# Mutations in a minibinder designed against ATP synthase subunit delta

The target was ATP synthase subunit delta from Parabacteroides, possibly a single domain of it.

Target sequence: MDLGTISSRYARALFSLAKEKGQENAVYEDIKMLNTSFTLAPALKTALCNPIVPTEKKEKLLIDAGGRETSELYKRFIRLILNHRRESCLLFITYIYIHLYRTDKRITRIIFSSAAPVSEKTEKHLIEKLQQETGNIIEFSGEVKPELIGGFRLRMGNYRLDASYAGRLRDIRERLLQSK

Starting binder sequence: SSKELAEEAEELEEEIFASAGDEKSFGDDEASINGKIELALWREKIKAEKDPEEKLKMIMVYKVLKIILKIVLNQ

All structures and effects on binding described here were inferred by computation, not observed in experiments.

## Positions 65 and 71 of helix 3, and position 31 of helix 2

Ile71Phe, in binder helix 3, was predicted to be neutral. Neither the starting design nor this mutant could be placed reliably on the target, and the starting design remained the reference.

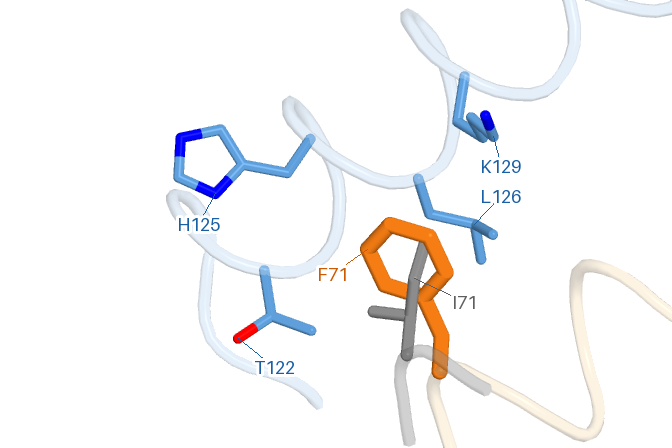
Ile71Phe near target Thr122, His125, Leu126 and Lys129, with the old side chain gray, the new one orange and target residues blue. In every panel, a dashed line is a polar contact in that particular model; some don't hold up in repeat predictions, and the text doesn't count them.

Leu65Tyr+Ile71Phe was predicted to boost binding and became the reference. A defined interface emerged, with Tyr65 against target Phe152, Leu154, Leu161 and Ala163, and Phe71 against target Thr122, His125 and Leu126. Since Phe71 alone had not helped, the gain probably depended on the Tyr65 ring covering that hydrophobic strand surface.

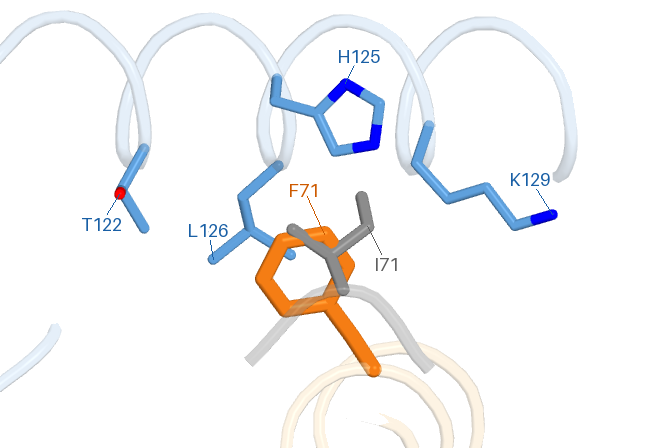
Ile71Phe beside target Thr122, His125, Leu126 and Lys129.

Predicted binding was weaker with Tyr65Ile, which was discarded. The binder no longer had a well-defined position on the target. Isoleucine, like the original leucine, is hydrophobic, so this patch apparently also called for the breadth of an aromatic ring.

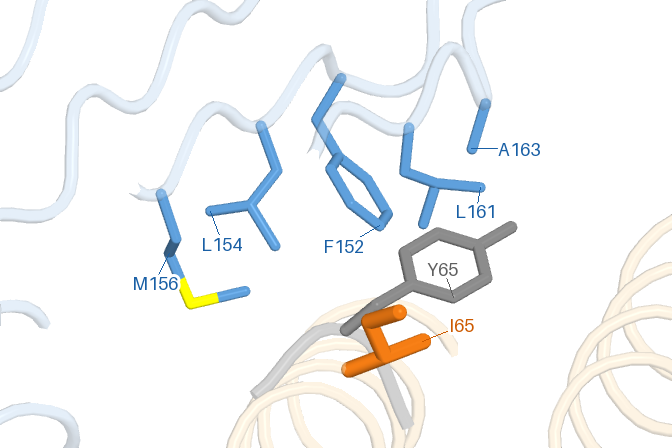
Tyr65Ile with target Phe152, Leu154, Met156, Leu161 and Ala163.

Ala31Lys, in helix 2, left predicted binding unchanged and was not kept. Ala31 had formed a backbone hydrogen bond to target Arg168, whereas Lys31 only grazed target Tyr165, suggesting that the bond was dispensable.

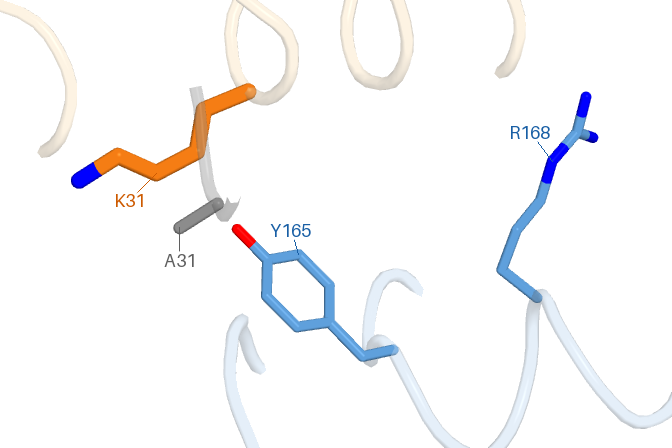
Ala31Lys near target Tyr165 and Arg168.

Tyr65Phe was predicted to be beneficial and became the reference. The ring kept its contacts with target Phe152, Leu154, Leu161 and Ala163, and binder Glu38 gained a hydrogen bond to the backbone of target Asp162. Removing the hydroxyl may have avoided the cost of burying a polar group among nonpolar side chains.

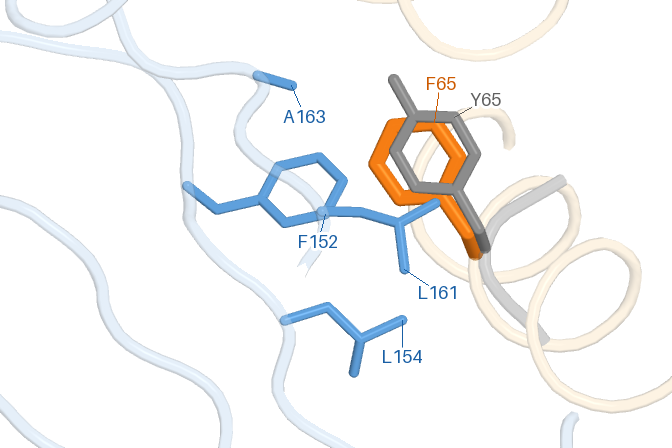
Tyr65Phe with target Phe152, Leu154, Leu161 and Ala163.

The reversion Phe71Ile was predicted to be harmless, and the reference retained Phe71. Isoleucine still met target His125 and Leu126 but exchanged Thr122 for Lys129. Binder Glu54, Val64 and Ile67 also picked up contacts with target Tyr159, Leu130 and Lys129, respectively. This helical part of the target seemed to accept either hydrophobic side chain.

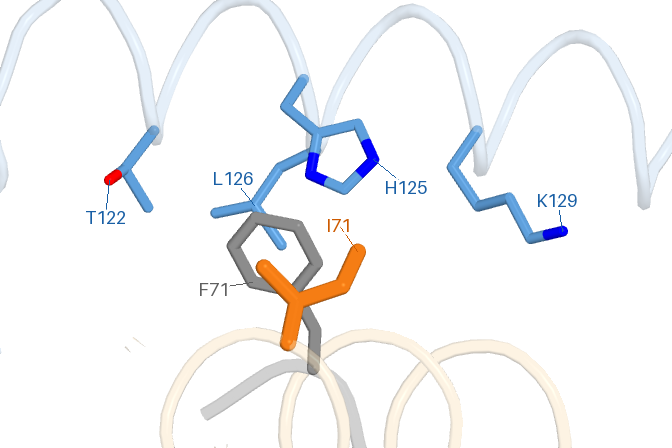
Phe71Ile beside target Thr122, His125, Leu126 and Lys129.

Met60Ser+Phe65Glu, both in helix 3, was predicted to be strongly deleterious and was dropped. Met60 had rested against target Thr134 and Phe65 on the hydrophobic strands, but the mutant had no reliable placement. A carboxylate facing that nonpolar surface was a plausible cause, although the two mutations were not tested separately.

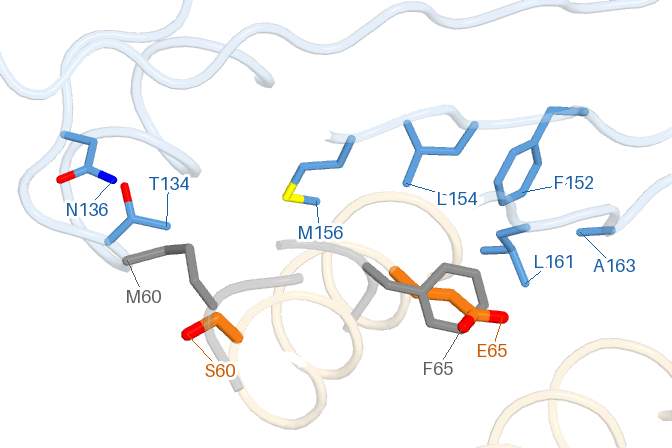
Met60Ser+Phe65Glu with target Thr134, Asn136, Phe152, Leu154, Met156, Leu161 and Ala163.

## Around target Tyr159 and the neighboring binder helices

Predicted binding was improved by Trp42Phe, in helix 2, and this mutant became the reference. Both rings lay against target Tyr159 and Leu161, and binder Glu54 now also leaned on Tyr159. The smaller ring may have fitted more easily, though the largely unchanged contacts did not establish why.

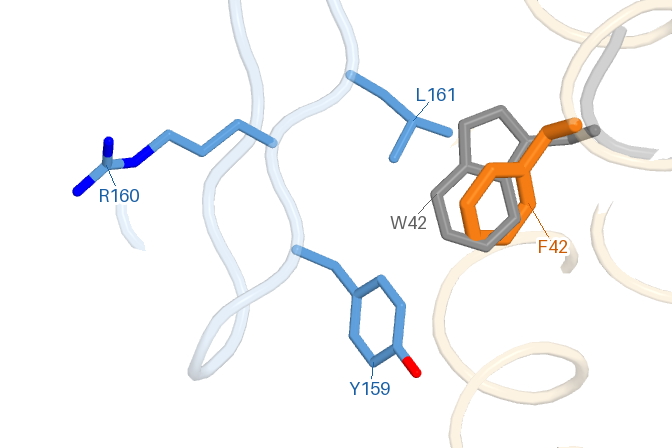
Trp42Phe with target Tyr159, Arg160 and Leu161.

Glu54Leu, in helix 3, was predicted to diminish binding sharply and was not adopted. Glu54 had rested on target Tyr159 and hydrogen-bonded to it, whereas leucine made only marginal contact. Binder Glu38 lost its contacts with target Asp162, including the backbone hydrogen bond, and binder Phe42 left target Leu161. New contacts from binder Leu39 to target Leu161, and from Phe65 to target Met156 and Tyr159, suggested a wider and less favorable shift of the interface.

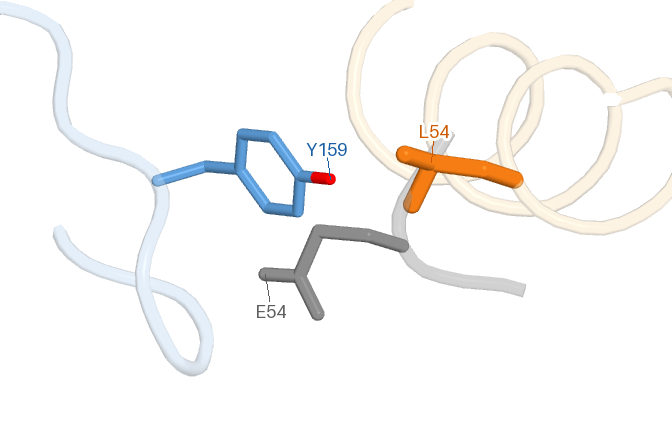
Glu54Leu beside target Tyr159.

For Glu54Val+Met60Glu, predicted binding was unchanged, and the reference stood. Val54 also gave up the hydrogen bond to target Tyr159. Glu60, replacing a methionine that had only skimmed the target, hydrogen-bonded to target Thr108 and lay against Met156. Binder Lys57 reached target Tyr159, and binder Val72 reached target Phe112. These gains may have offset the loss, or the Glu54 bond may not itself have been essential.

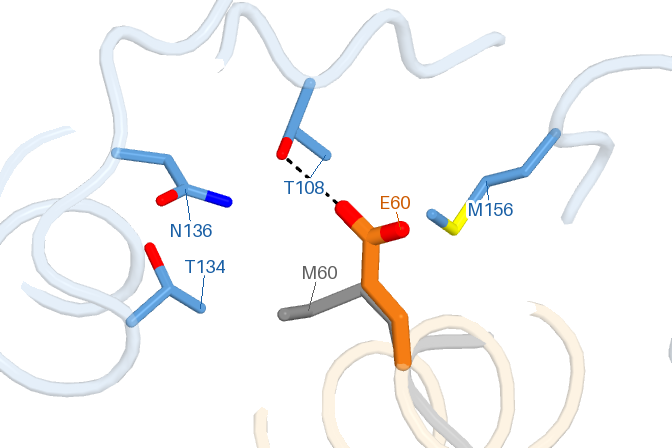
Met60Glu with target Thr108, Thr134, Asn136 and Met156.

Ile37Ala, in helix 2, was predicted to be neutral and was not carried forward. Ile37 had only brushed target Arg168, and alanine made no persistent contact, so there was probably little to lose. Binder Asn34 gained a hydrogen bond to the backbone of target Asp162.

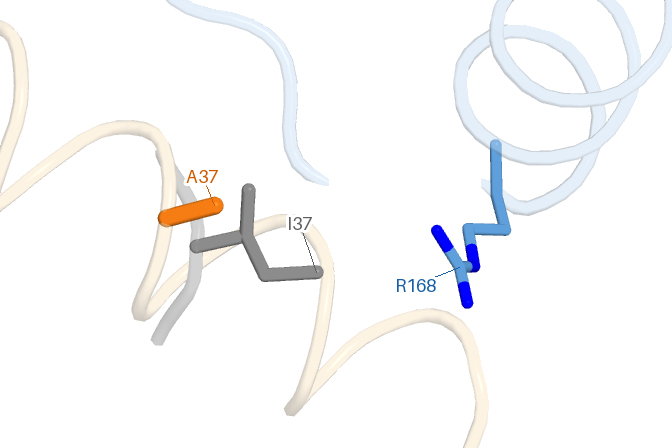
Ile37Ala near target Arg168.

With Val61Phe, in helix 3, predicted binding was much weaker, and valine was retained. Val61 had sat against target Met156, Tyr159 and Leu161, and the ring additionally reached Leu154 and Arg160. Despite further gains by binder Lys57, Ile68 and Val72, Glu38 lost its hold on target Asp162 and Glu54 no longer leaned on target Tyr159. The bulkier side chain may have pushed its neighbors out of position.

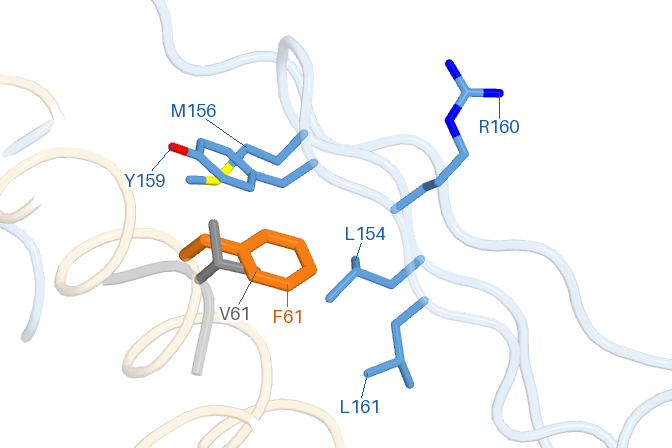
Val61Phe with target Leu154, Met156, Tyr159, Arg160 and Leu161.

## Helix 2 and target residues 161 to 168

Glu30Pro, in helix 2, was predicted to be helpful and became the reference. Glu30 had contacted target Tyr165, and proline met both Tyr165 and Arg168. Binder Ala31 and Ile33 settled against target Ser164 and Arg168, respectively, and binder Asn34 hydrogen-bonded to the backbone of target Asp162, although Glu54 eased away from target Tyr159. Proline is rigid and often suits the first turn of a helix, so it may have steadied this segment while presenting a nonpolar ring to Tyr165.

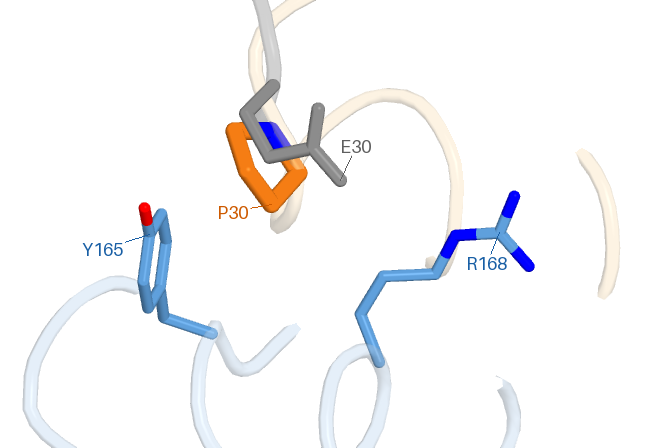
Glu30Pro with target Tyr165 and Arg168.

Predicted binding was greatly reduced by Ala31Glu+Phe65Trp, which was discarded. Position 31 moved from target Ser164 to Gly151 and Tyr165, hydrogen-bonding to the Gly151 backbone. Trp65 kept target Leu154 and Leu161 but traded Phe152, Asp162 and Ala163 for Tyr159 and Arg160. Binder Pro30 and Ile33 lost target Arg168, and the Asn34 hydrogen bond moved from the backbone of target Asp162 to that of Ser164. The indole may have been too large for its site, but Glu31 could also have caused the shift.

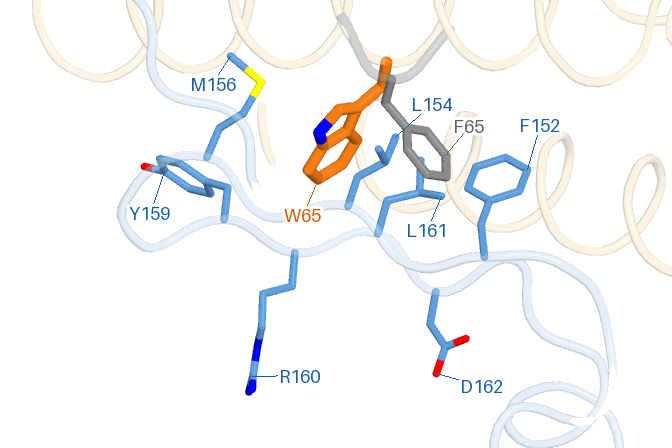
Phe65Trp with target Phe152, Leu154, Met156, Tyr159, Arg160, Leu161 and Asp162.

Glu38Asp, in helix 2, was predicted to be very harmful, so glutamate stayed. Aspartate preserved the charge and the hydrogen bond to the backbone of target Asp162, but no longer lay against Leu161 and Asp162. The extra methylene of glutamate probably supplied both packing and a comfortable reach. A new contact between binder Ile68 and target Leu126 did not compensate.

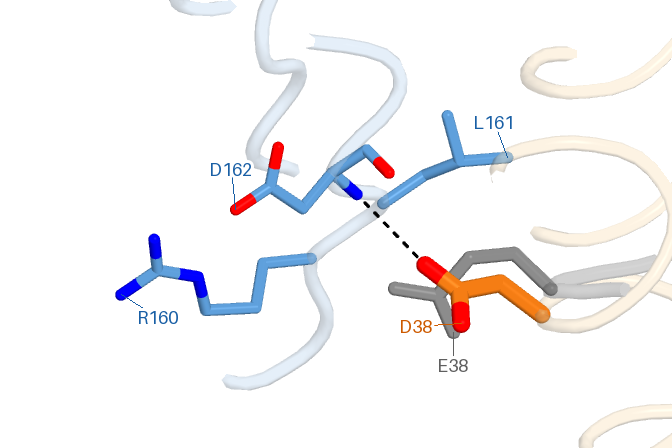
Glu38Asp with target Arg160, Leu161 and Asp162.

Asn34Ala, also in helix 2, left predicted binding about the same and was not kept. Asn34 had hydrogen-bonded to the backbone of target Asp162 and touched Arg168. Alanine met target Ala163 instead, and binder Ala31 lost target Ser164. The asparagine's hydrogen bond thus appeared replaceable by a small nonpolar contact.

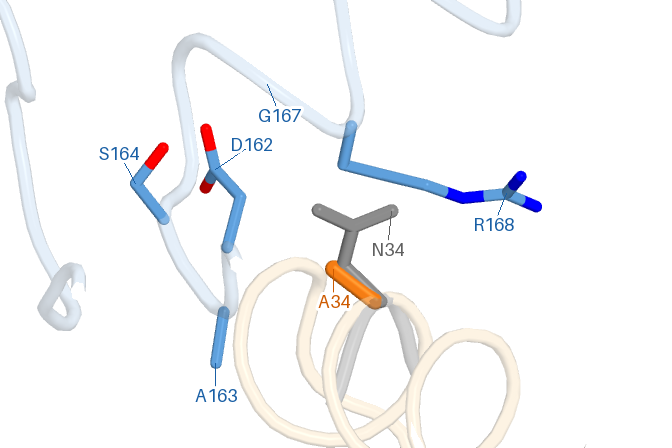
Asn34Ala with target Asp162, Ala163, Ser164, Gly167 and Arg168.

## Helix 3 and the target's strands

Val61Leu was predicted to diminish binding substantially and was dropped. Leucine kept the contacts of valine with target Met156 and Tyr159 and added Leu154 and Leu161, while binder Ile68 gained target Leu126 and Leu154. These contacts did not explain the decline. Together with Val61Phe, the result suggested that the site had little room for anything larger than valine.

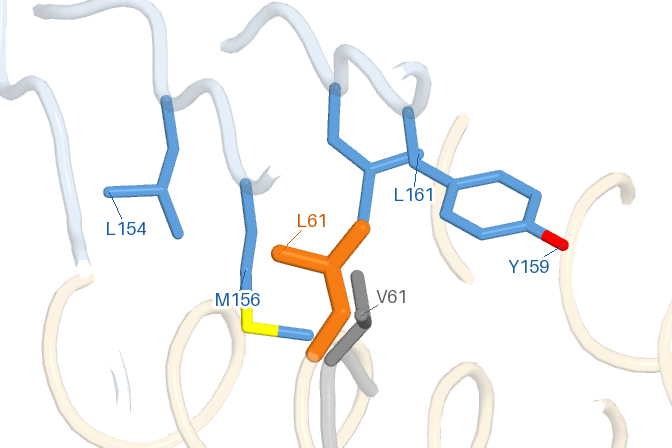
Val61Leu with target Leu154, Met156, Tyr159 and Leu161.

Leu69Gly was predicted to be deleterious, and the reference was unchanged. Leucine had covered target Phe152, which glycine scarcely reached. Binder Ile68, Phe71 and Val72 gained contacts with target Leu126, Lys129 and Phe112, respectively, but these did not make up the difference. Lost hydrophobic packing and the poor helix propensity of glycine may both have contributed.

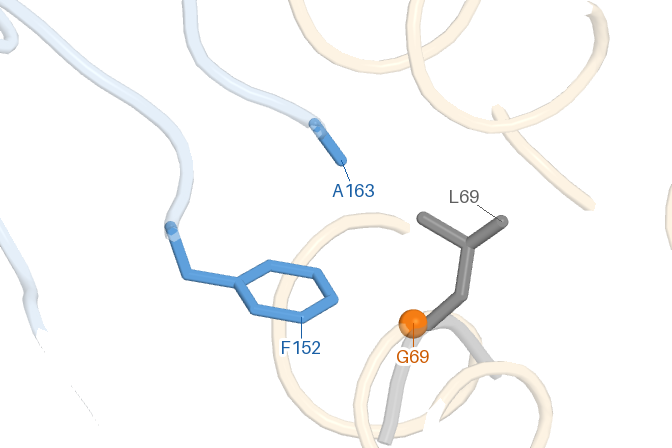
Leu69Gly near target Phe152 and Ala163.

## The complete interface

The best design was the reference established by Glu30Pro, carrying Glu30Pro+Trp42Phe+Leu65Phe+Ile71Phe relative to the start. Its predicted binding was far stronger than that of the starting design, and its interface was modelled with confidence.

Final binder sequence: SSKELAEEAEELEEEIFASAGDEKSFGDDPASINGKIELALFREKIKAEKDPEEKLKMIMVYKVFKIILKFVLNQ

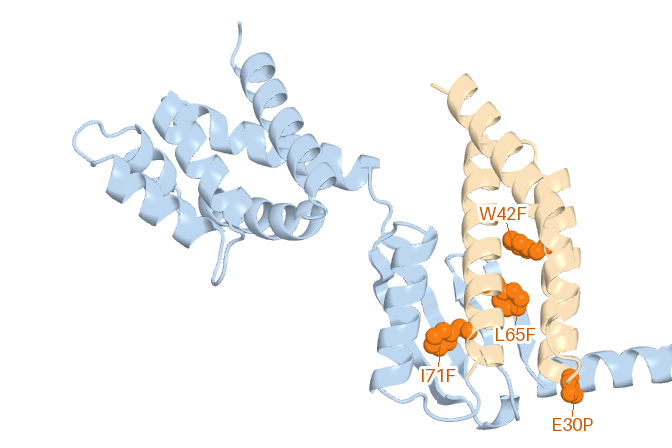
The whole final complex, with the target pale blue, the binder pale orange and side chains that differ from the start as orange spheres.

The predictions favored a hydrophobic face on binder helix 3, centered on phenylalanine at position 65 over target Phe152, Leu154, Leu161 and Ala163. Tyrosine served less well there, and leucine and isoleucine gave no defined complex. Beside it, they favored a compact valine at 61 and leucine over glycine at 69. Binder Val64, Ile67 and Ile68 extended this face toward target Leu130, and Val72 joined the cover over target Phe152, though none of these was mutated. Position 71 accepted phenylalanine or isoleucine.

On helix 2, the predictions favored proline at 30 against target Tyr165 and Arg168, phenylalanine over tryptophan at 42, and a glutamate at 38 long enough to lie along target Leu161 while bonding to the Asp162 backbone. Positions 31, 34 and 37 tolerated the single mutations tried. Back on helix 3, Glu54 was preferred to leucine beside target Tyr159, although valine was tolerated together with Glu60.

The predictions argued against enlarging position 61, shortening 38 or removing the side chain at 69. Glutamate and tryptophan at 65 were also disfavored, with the caveat that each was tested only in a double mutant. Across the interface, side chains of the appropriate size and shape were favored over those that merely touched more of the target.